The target is a Holliday junction resolvase from the TACK group of archaea: MPNTRYRKGYRFEVRVRKFLEGLGYKVFRSAGSKPLDLIAFSRDRIFFIECKVRVNRSTLKRSGSRIIELARGTNAKPLIAFRDENNKIRFYDPVENREYTIPYIRSIDKYI

The starting binder is a nanobody, numbered sequentially along its chain: EVQLVESGGGLVQAGGSLRLSCVASGITLSSSFNAWYRQPPGNERDWVATIFKGMTFYADSVKGRFTVSRDNAKNTLYLQMNSLEPEDTATYYCWDHNEGIWGQGTLVTVSS

Predicted starting complex, target first:
Amino acid sequence: MPNTRYRKGYRFEVRVRKFLEGLGYKVFRSAGSKPLDLIAFSRDRIFFIECKVRVNRSTLKRSGSRIIELARGTNAKPLIAFRDENNKIRFYDPVENREYTIPYIRSIDKYI
Amino acid sequence: EVQLVESGGGLVQAGGSLRLSCVASGITLSSSFNAWYRQPPGNERDWVATIFKGMTFYADSVKGRFTVSRDNAKNTLYLQMNSLEPEDTATYYCWDHNEGIWGQGTLVTVSS
Repeated sequence: MPNTRYRKGYRFEVRVRKFLEGLGYKVFRSAGSKPLDLIAFSRDRIFFIECKVRVNRSTLKRSGSRIIELARGTNAKPLIAFRDENNKIRFYDPVENREYTIPYIRSIDKYI
Repeated sequence: EVQLVESGGGLVQAGGSLRLSCVASGITLSSSFNAWYRQPPGNERDWVATIFKGMTFYADSVKGRFTVSRDNAKNTLYLQMNSLEPEDTATYYCWDHNEGIWGQGTLVTVSS
């Protein structure tokens, strides 16, 4: 029989992808050898996203060093996606050490 | 002056191959998010492939047939197109995210 059990991280990653697509971004999963989980982009924005199912404030502050290094020298913004105590998706900026709200992309600003 | 110049388009039979080139001047591609788009006659411009820091991403319609690559020493982006189909007929455009610019386009016509 096929094993239908999924890892918690994979289910959360799918939620994050659908959330970003709902904001108007094109979203790709990283290849298995990469340090990030998702890349989201529009005409003028690129996000490198690491998804963390279990996170607290100290974990957030220690997280993201590899995606920060990957984004260095580029216009990509590294972010950590996590869920809050109400099971809502939030994003943390590990460079600025604060929460970040990903902007909604209007159709006119997509890929053109 | 910042420019992207595509070349390598032409007429090819179905099942054939072409390699498109995009030479950049006035900017350096190596740290940029670069993409190929295509515009079929009478249709909207569609995303084809993206390369960023050695990571590559493809539209479902071209996976396994097209390969994007970049030669940083030549400051050139490539699109290798194999197993071409008539629906691949389009003007192909190079895109640079850092500068937000397009090339002039190169026409690919695939005959049956």

Every structure and outcome here comes from computer prediction, and none has been measured at the bench.

Does H97Q do anything to binding at all? His97 sits in the binder's CDR3 loop and has no contacts to speak of, because the starting nanobody cannot be placed reliably on the target. Not really: the swap is predicted to be neutral. The glutamine version is just as hard to place, and the starting sequence remains the current lead.

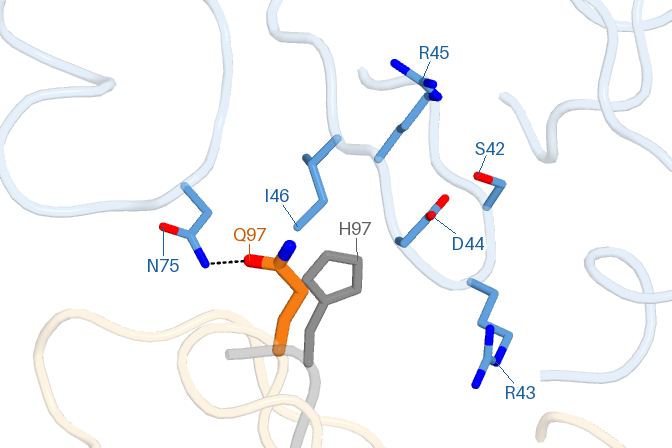
H97Q near target residues Ser42 to Ile46 and Asn75, with the old side chain in gray, the new one in orange and the target in blue. Each close-up shows one of several predicted models, with close polar atoms joined by dashes; a bond that most other predictions lack is treated as absent in the text.

Does H97Q together with F52I, in CDR2, improve recognition of the target? Neither old residue has a known partner. Yes, predicted recognition improves, and this design becomes the current lead. A defined pose appears, with Ile52 against the target's Ile46 and Phe48, and Gln97 resting on Asp44 and hydrogen bonding to its backbone. Since H97Q did nothing alone, F52I makes the difference, though it may need the glutamine. Compact isoleucine probably fits this hydrophobic patch better than a ring.

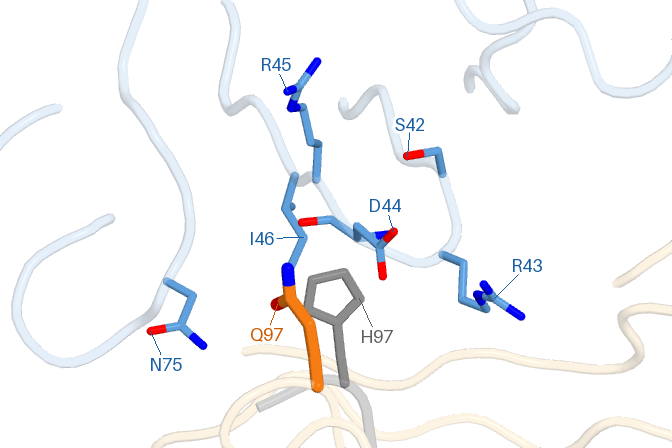
H97Q beside the target's Arg43, Asp44, Ile46 and Asn75.

If we introduce I52L, W95E, Q97E and N98H, should we expect the binder to improve? Ile52 touches the target's Ile46 and Phe48, while in CDR3 Trp95 lies against Arg43, Gln97 bonds to Asp44 and Asn98 to Asn75. No, expect a steep decline. The model can no longer place the binder. Blame is hard to divide, but glutamate lacks both tryptophan's broad face and glutamine's hydrogen bond donor, and may be unwelcome near Asp44.

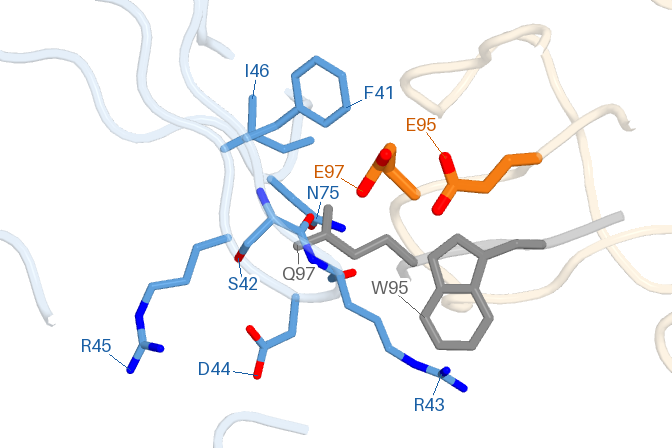
Q97E and W95E with target residues Phe41 to Ile46 and Asn75.

Is the variant with I52Y, F57M, Y58M and W95E an improvement? Besides Ile52 and Trp95, it replaces two more CDR2 residues: Phe57, which covers the target's Phe28, Ile39 and Phe41, and Tyr58, which grazes Phe28. No, it is a large predicted regression, with no dependable pose. A ring back at position 52 and the loss of Trp95 are both plausible causes, but neither is isolated.

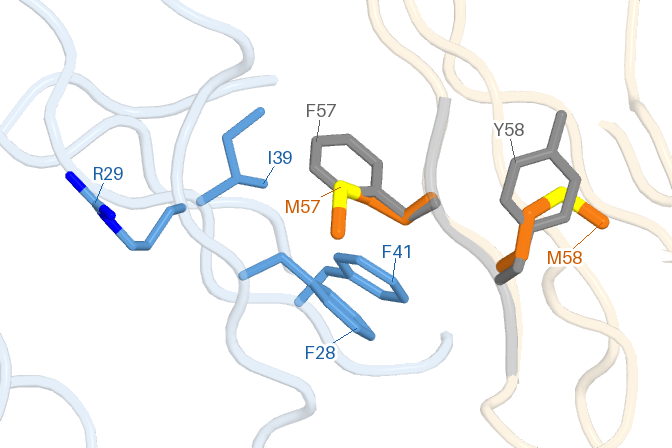
F57M and Y58M, overlaid on the earlier design's pose, near the target's Phe28, Ile39 and Phe41.

Do T50S, I52Y, F57E and N98L give the target a stronger partner? Thr50, in CDR2, touches the target's Phe41, Ile52 and Phe57 meet the hydrophobic strands around it, and Asn98 bonds to Asn75. No, the predicted partner is far weaker and has no clear placement. Glutamate at 57 would bring charge to a greasy surface, and leucine at 98 cannot make a side-chain hydrogen bond, though any of the four could be responsible.

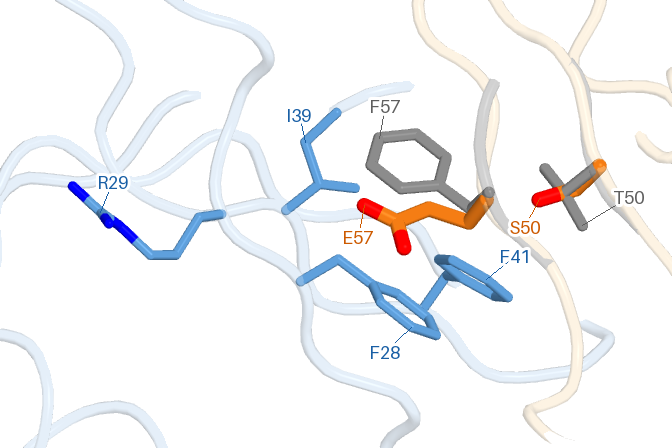
F57E and T50S, overlaid on the earlier design's pose, near the target's Phe28, Ile39 and Phe41.

Is the binder improved by Q97G? Gln97 leans on the target's Asp44 and bonds to its backbone. It appears not: predicted binding gets much worse, and this one swap is enough to lose the pose. Glycine removes the side chain and makes the backbone more flexible, so CDR3 probably loses an anchor and some of its shape.

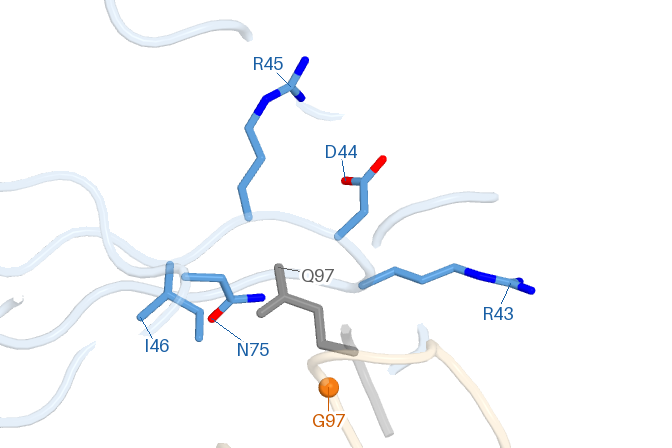
Q97G beside target residues Arg43 to Ile46 and Asn75.

Does F33I make any difference to binding? Phe33, in CDR1, sits against the target's Phe41 and Ile46. Yes, it weakens predicted binding, and the pose becomes uncertain. Isoleucine is still hydrophobic, so shape is the likelier problem: it branches right beside the backbone and may not reach into the same space.

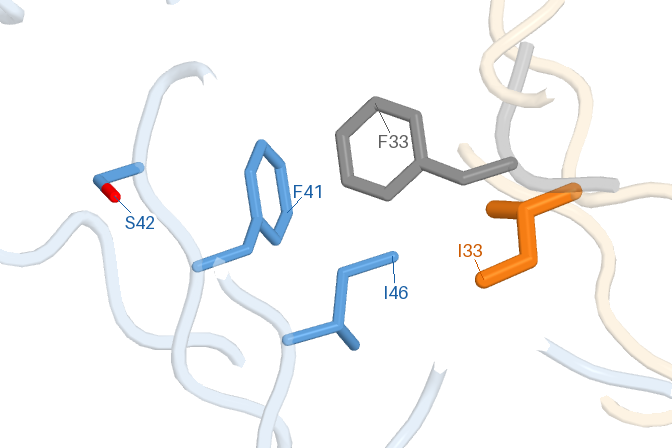
F33I facing the target's Phe41, Ser42 and Ile46.

Does F57V improve recognition? Phe57 spans the target's Phe28, Ile39 and Phe41. No, predicted recognition worsens. Val57 keeps only Phe28, and the binder's Thr50 comes away from Phe41, although Lys53 gains a hydrogen bond to the backbone of the target's Glu69. Valine's stiff, branched shape may seat CDR2 awkwardly, but the contacts alone do not settle the cause.

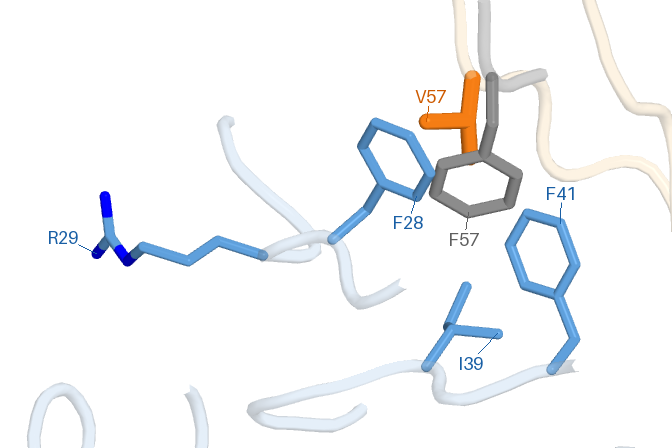
F57V near the target's Phe28, Ile39 and Phe41.

Should we expect an improvement from K53H? Lys53, in CDR2, hydrogen bonds to the backbone of the target's Leu70 and Arg72 and lies along Leu70 and Thr74. No, expect a sharp decline, with the binder no longer settling on the target. Lysine carries a charged amine on a long, flexible stem, well suited to reaching backbone carbonyls at the end of a helix. A rigid, mostly neutral ring probably cannot do that job.

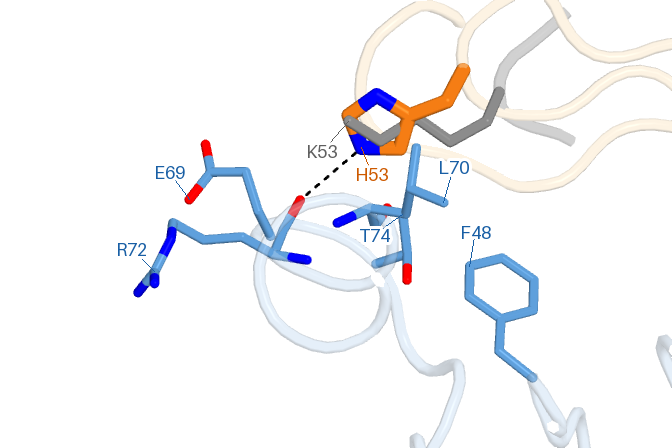
K53H with the target's Phe48, Glu69, Leu70, Arg72 and Thr74.

Does the N98R variant represent an improvement? Asn98 makes a hydrogen bond to the target's Asn75. Yes, it is a predicted improvement and becomes the current lead. Arg98 only brushes Asn75, while the neighboring Gln97 picks up a hydrogen bond to it. A longer polar side chain may let CDR3 settle more comfortably, but the contacts do not fully explain the gain.

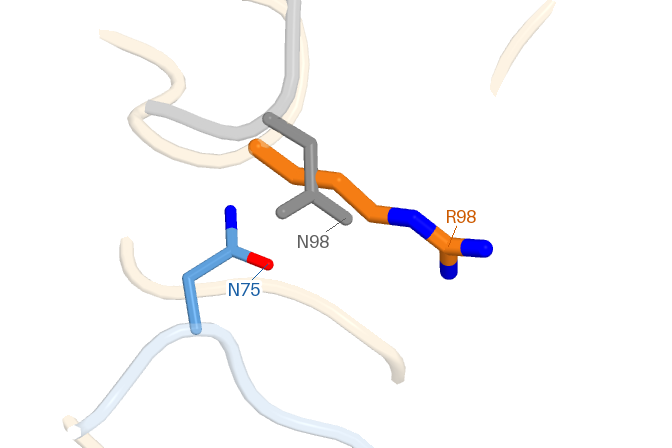
N98R beside the target's Asn75.

Does M55Y give the target a stronger partner than the current lead? Met55, in CDR2, nestles against the target's Lys34 and Ile39. No, a much weaker one is predicted. Tyr55 finds no lasting contact and the pose shifts: Phe57 leaves the target's Phe41, and Trp95 and Gln97 lose their hydrogen bonds to the backbone of Arg43 and Asp44. Methionine can bend into a recess that probably has no room for a stiff ring.

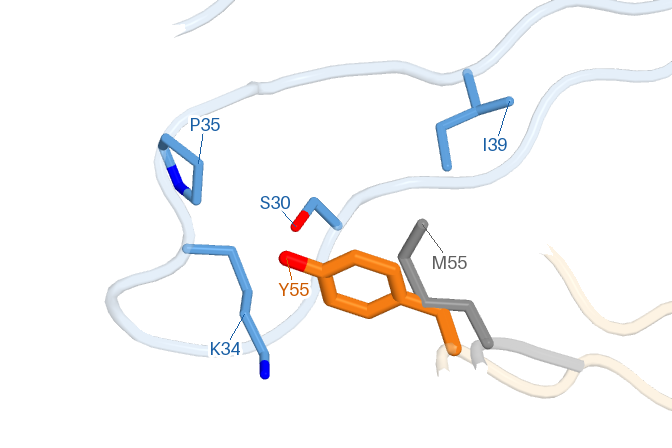
M55Y near the target's Ser30, Lys34, Pro35 and Ile39.

Is the binder improved by S31N? Ser31, in CDR1, makes glancing contact with the target's Gly73. It appears so: predicted binding improves, and this design takes over as the current lead. Asn31 lightly touches both Gly73 and Thr74, and the binder's Ile52 now reaches Thr74 too. The slightly larger polar side chain may help draw the nanobody against this loop.

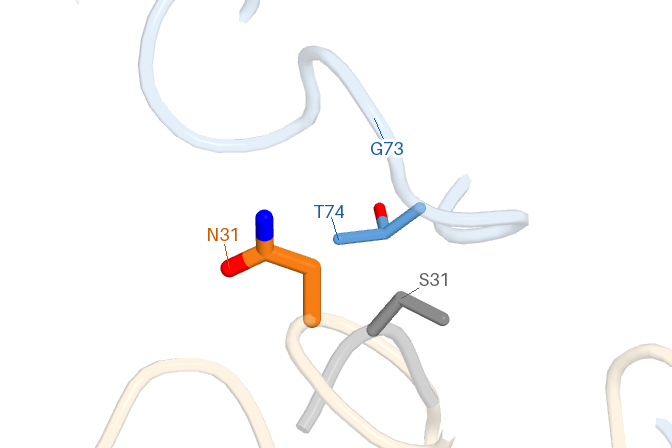
S31N beside the target's Gly73 and Thr74.

Does F57G affect binding? Phe57 still covers the target's Phe28, Ile39 and Phe41. Not really: the prediction is about neutral, and the current lead stays. Gly57 only skims Phe28, and the binder's Thr50 moves from Phe41 to Phe28. Trp95 also loses its backbone hydrogen bond to Arg43, and Gln97 no longer rests on Asp44. The ring is apparently dispensable, which suggests valine's trouble was its shape more than its small size.

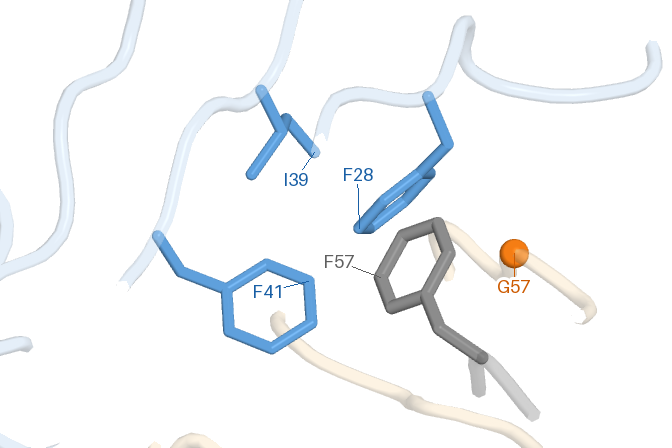
F57G near the target's Phe28, Ile39 and Phe41.

Do N31T, F33M, M55E and Q97H improve recognition? Asn31 grazes the target's Gly73 and Thr74, Phe33 meets Phe41 and Ile46, Met55 now touches Lys34 and Phe48, and Gln97 bonds to Asp44 and Asn75. No, predicted recognition is far worse.

Locally, the swaps look reasonable. Thr31 stays by the same loop, Met33 keeps both partners, Glu55 hydrogen bonds to Ser30, and His97 bonds to Asn75 and the backbone of Ser42 and Arg45. But the pose shifts, and the binder's Trp47, Thr50 and Phe57 all lose the target's Phe41. The new polar contacts probably cannot repay that loss. A charge at position 55 is one suspect among the four.

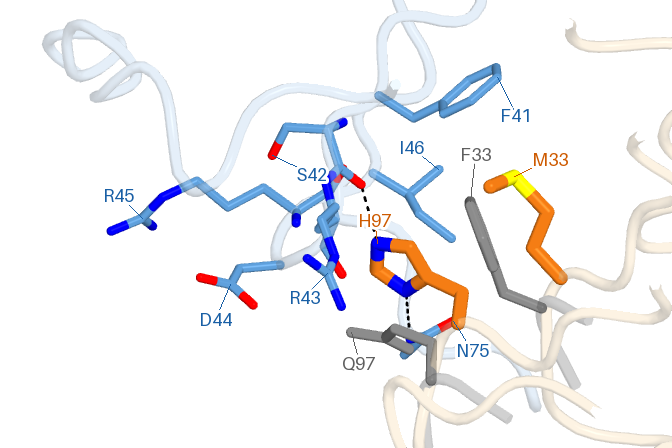
Q97H and F33M with target residues Phe41 to Ile46 and Asn75.

If we introduce F33L, T56K, F57G and G100N, should we expect the binder to improve? Phe33 touches the target's Phe41 and Ile46, and Phe57 touches Phe28, Ile39 and Phe41. Thr56 in CDR2 and Gly100 in CDR3 have no regular partners. Yes, a large improvement is expected, and this becomes the current lead.

Leu33 keeps Phe41 and Ile46, Lys56 skims the stretch from Phe28 to Ala31, Gly57 just reaches Phe28, and Asn100 lies against Arg43. Elsewhere, the binder's Asn31 closes on Gly73, Thr50 gains Phe28, and framework Tyr37 meets Ile112. Met55 leaves Lys34, and the hydrogen bonds from Trp95 to Arg43 and Gln97 to Asp44 go. The nanobody seems to sit more snugly overall. F57G was neutral alone, so the gain likely needs at least one of the other swaps.

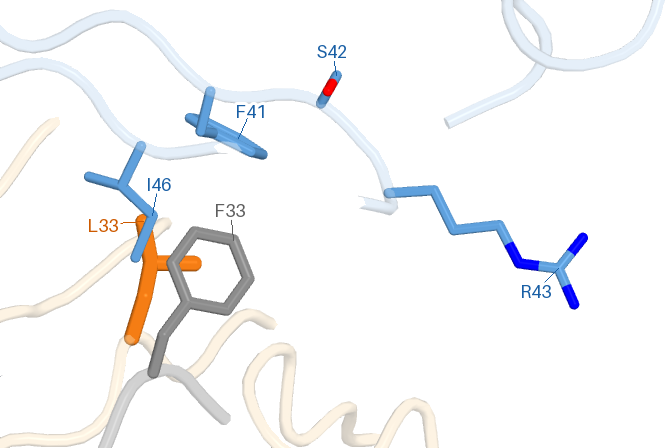
F33L with the target's Phe41, Ser42, Arg43 and Ile46.

Is the variant with K53W, M55I, K56Y and Q97K an improvement? In the current lead, Lys53 bonds to the backbone of the target's Arg72, and Met55 is tucked among Ser30, Leu36, Ile39, Phe48 and Leu70. Lys56 skims Phe28 to Ala31, while Gln97 bonds to Asn75 and the backbone of Ser42 and Arg43. No, it is a large predicted regression.

Trp53 touches Phe48 and Thr74 but loses the hydrogen bond, and Ile55 reaches only Ser30, Pro35 and Ile39. Tyr56 adds a backbone-to-backbone bond with Ala31, while Lys97 keeps the Arg43 bond but not the other two. The binder's Asn31, Ile52 and Arg98 also lose contacts with Gly73 and Thr74. A looser hold on that loop and a less filled pocket probably both contribute.

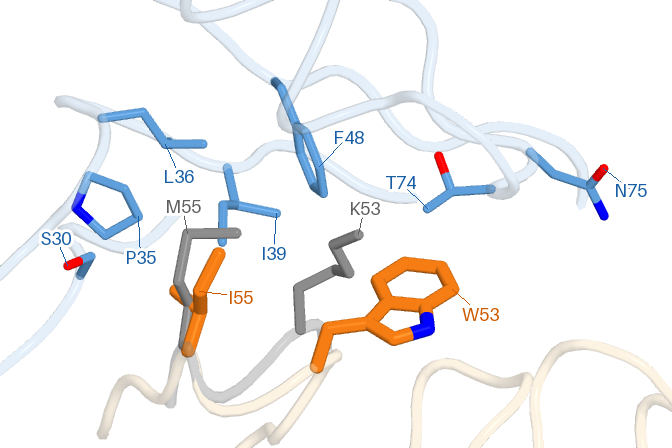
M55I and K53W with the target's Ser30, Leu36, Ile39, Phe48 and Thr74.

Does T50W make for a stronger partner? Thr50 now touches both Phe28 and Phe41 of the target. No, a weaker one is predicted. Trp50 keeps both and adds Ile39, but its neighbors pay: the binder's Trp47 loses Phe41, Ile52 loses Ile46 and Met55 loses Ser30. The large ring probably props the two surfaces apart.

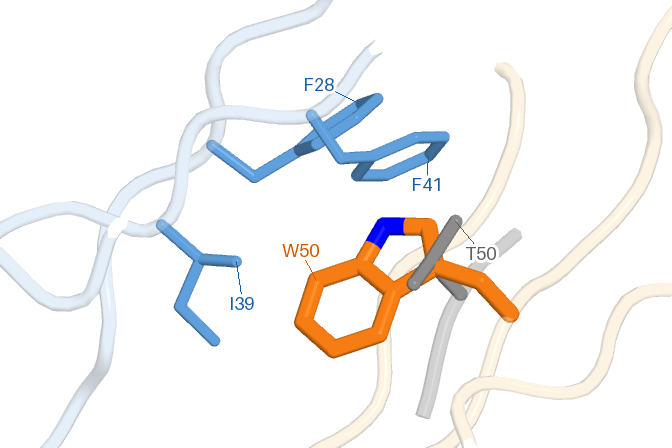
T50W against the target's Phe28, Ile39 and Phe41.

Is the binder improved by T50L, a more modest enlargement of the threonine facing the target's Phe28 and Phe41? It appears not: predicted binding worsens. Leu50 touches the same two rings, so the contacts do not explain the drop. Taken with tryptophan, it suggests a tight space that suits threonine's size.

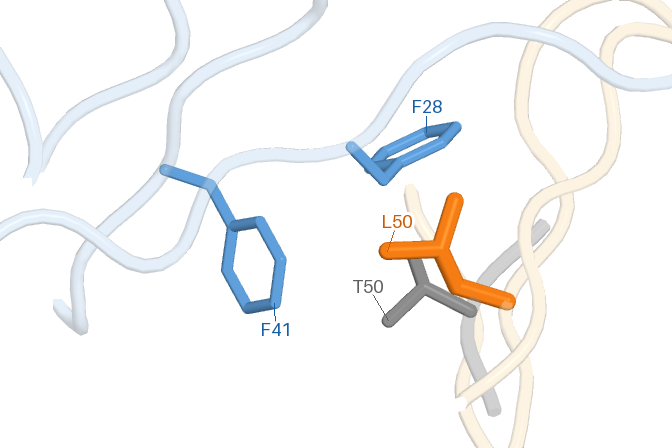
T50L against the target's Phe28 and Phe41.

Does R98Q do anything to binding? Arg98 now hydrogen bonds to the backbone of the target's Gly73. Not really: it is predicted to be neutral, so the current lead stays. Gln98 gives up that bond and only brushes Asn75, and Gln97 loses its own bond to Asn75. Neither bond, nor arginine's charge, seems essential in this design.

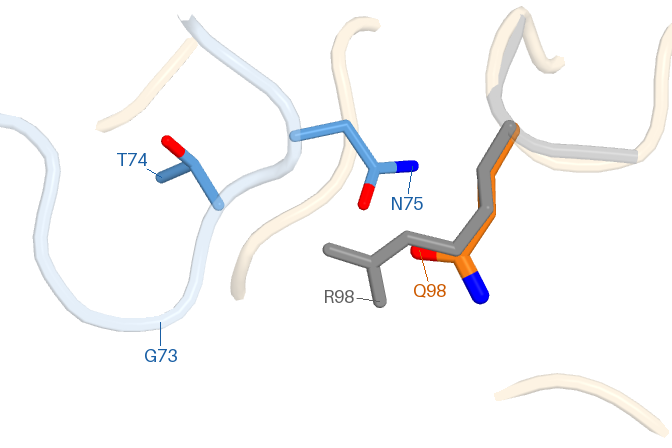
R98Q beside the target's Gly73, Thr74 and Asn75.

The best design overall is the one that introduced F33L, T56K, F57G and G100N, on top of F52I, H97Q, N98R and S31N. It has a confidently modelled interface and is predicted to bind far better than the starting nanobody: EVQLVESGGGLVQAGGSLRLSCVASGITLSNSLNAWYRQPPGNERDWVATIIKGMKGYADSVKGRFTVSRDNAKNTLYLQMNSLEPEDTATYYCWDQRENIWGQGTLVTVSS

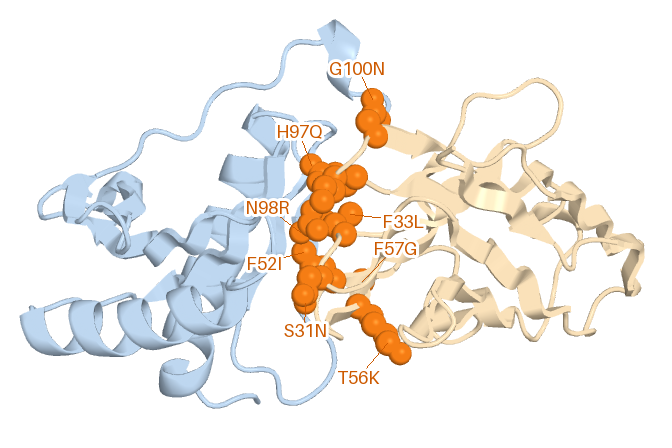
The whole final complex, with the target in pale blue, the binder in pale orange and the side chains that differ from the start as orange spheres.

The predictions favor a binder that closely covers the target's hydrophobic strands at Phe28, Ile39, Phe41, Ile46 and Phe48. The best design does this with leucine at 33, a small threonine at 50, isoleucine at 52 and a flexible methionine in the pocket at 55. Trp47 and Trp95 add aromatic cover over Phe41, and Tyr37, Trp95 and Trp102 meet the target's Ile112.

Around that core, they favor polar side chains that reach the target's loops: lysine at 53 for the Arg72 backbone, glutamine at 97 for the backbone of Ser42 and Arg43, and asparagine at 31 beside Gly73. Asn100 and Lys56 extend the rim, though their separate worth is untested. Position 98 accepts arginine or glutamine, and 57 can do without a side chain.

The swaps to avoid, by these predictions, are extra bulk at 50, rings at 53 or 55, isoleucine at 33, valine at 57 and glycine at 97. Designs with glutamate at 55, 57, 95 or 97 also fare badly, though always alongside other swaps. Above all, the predictions favor keeping the binder seated across Phe41 and its neighbors over adding a new contact that disturbs that fit.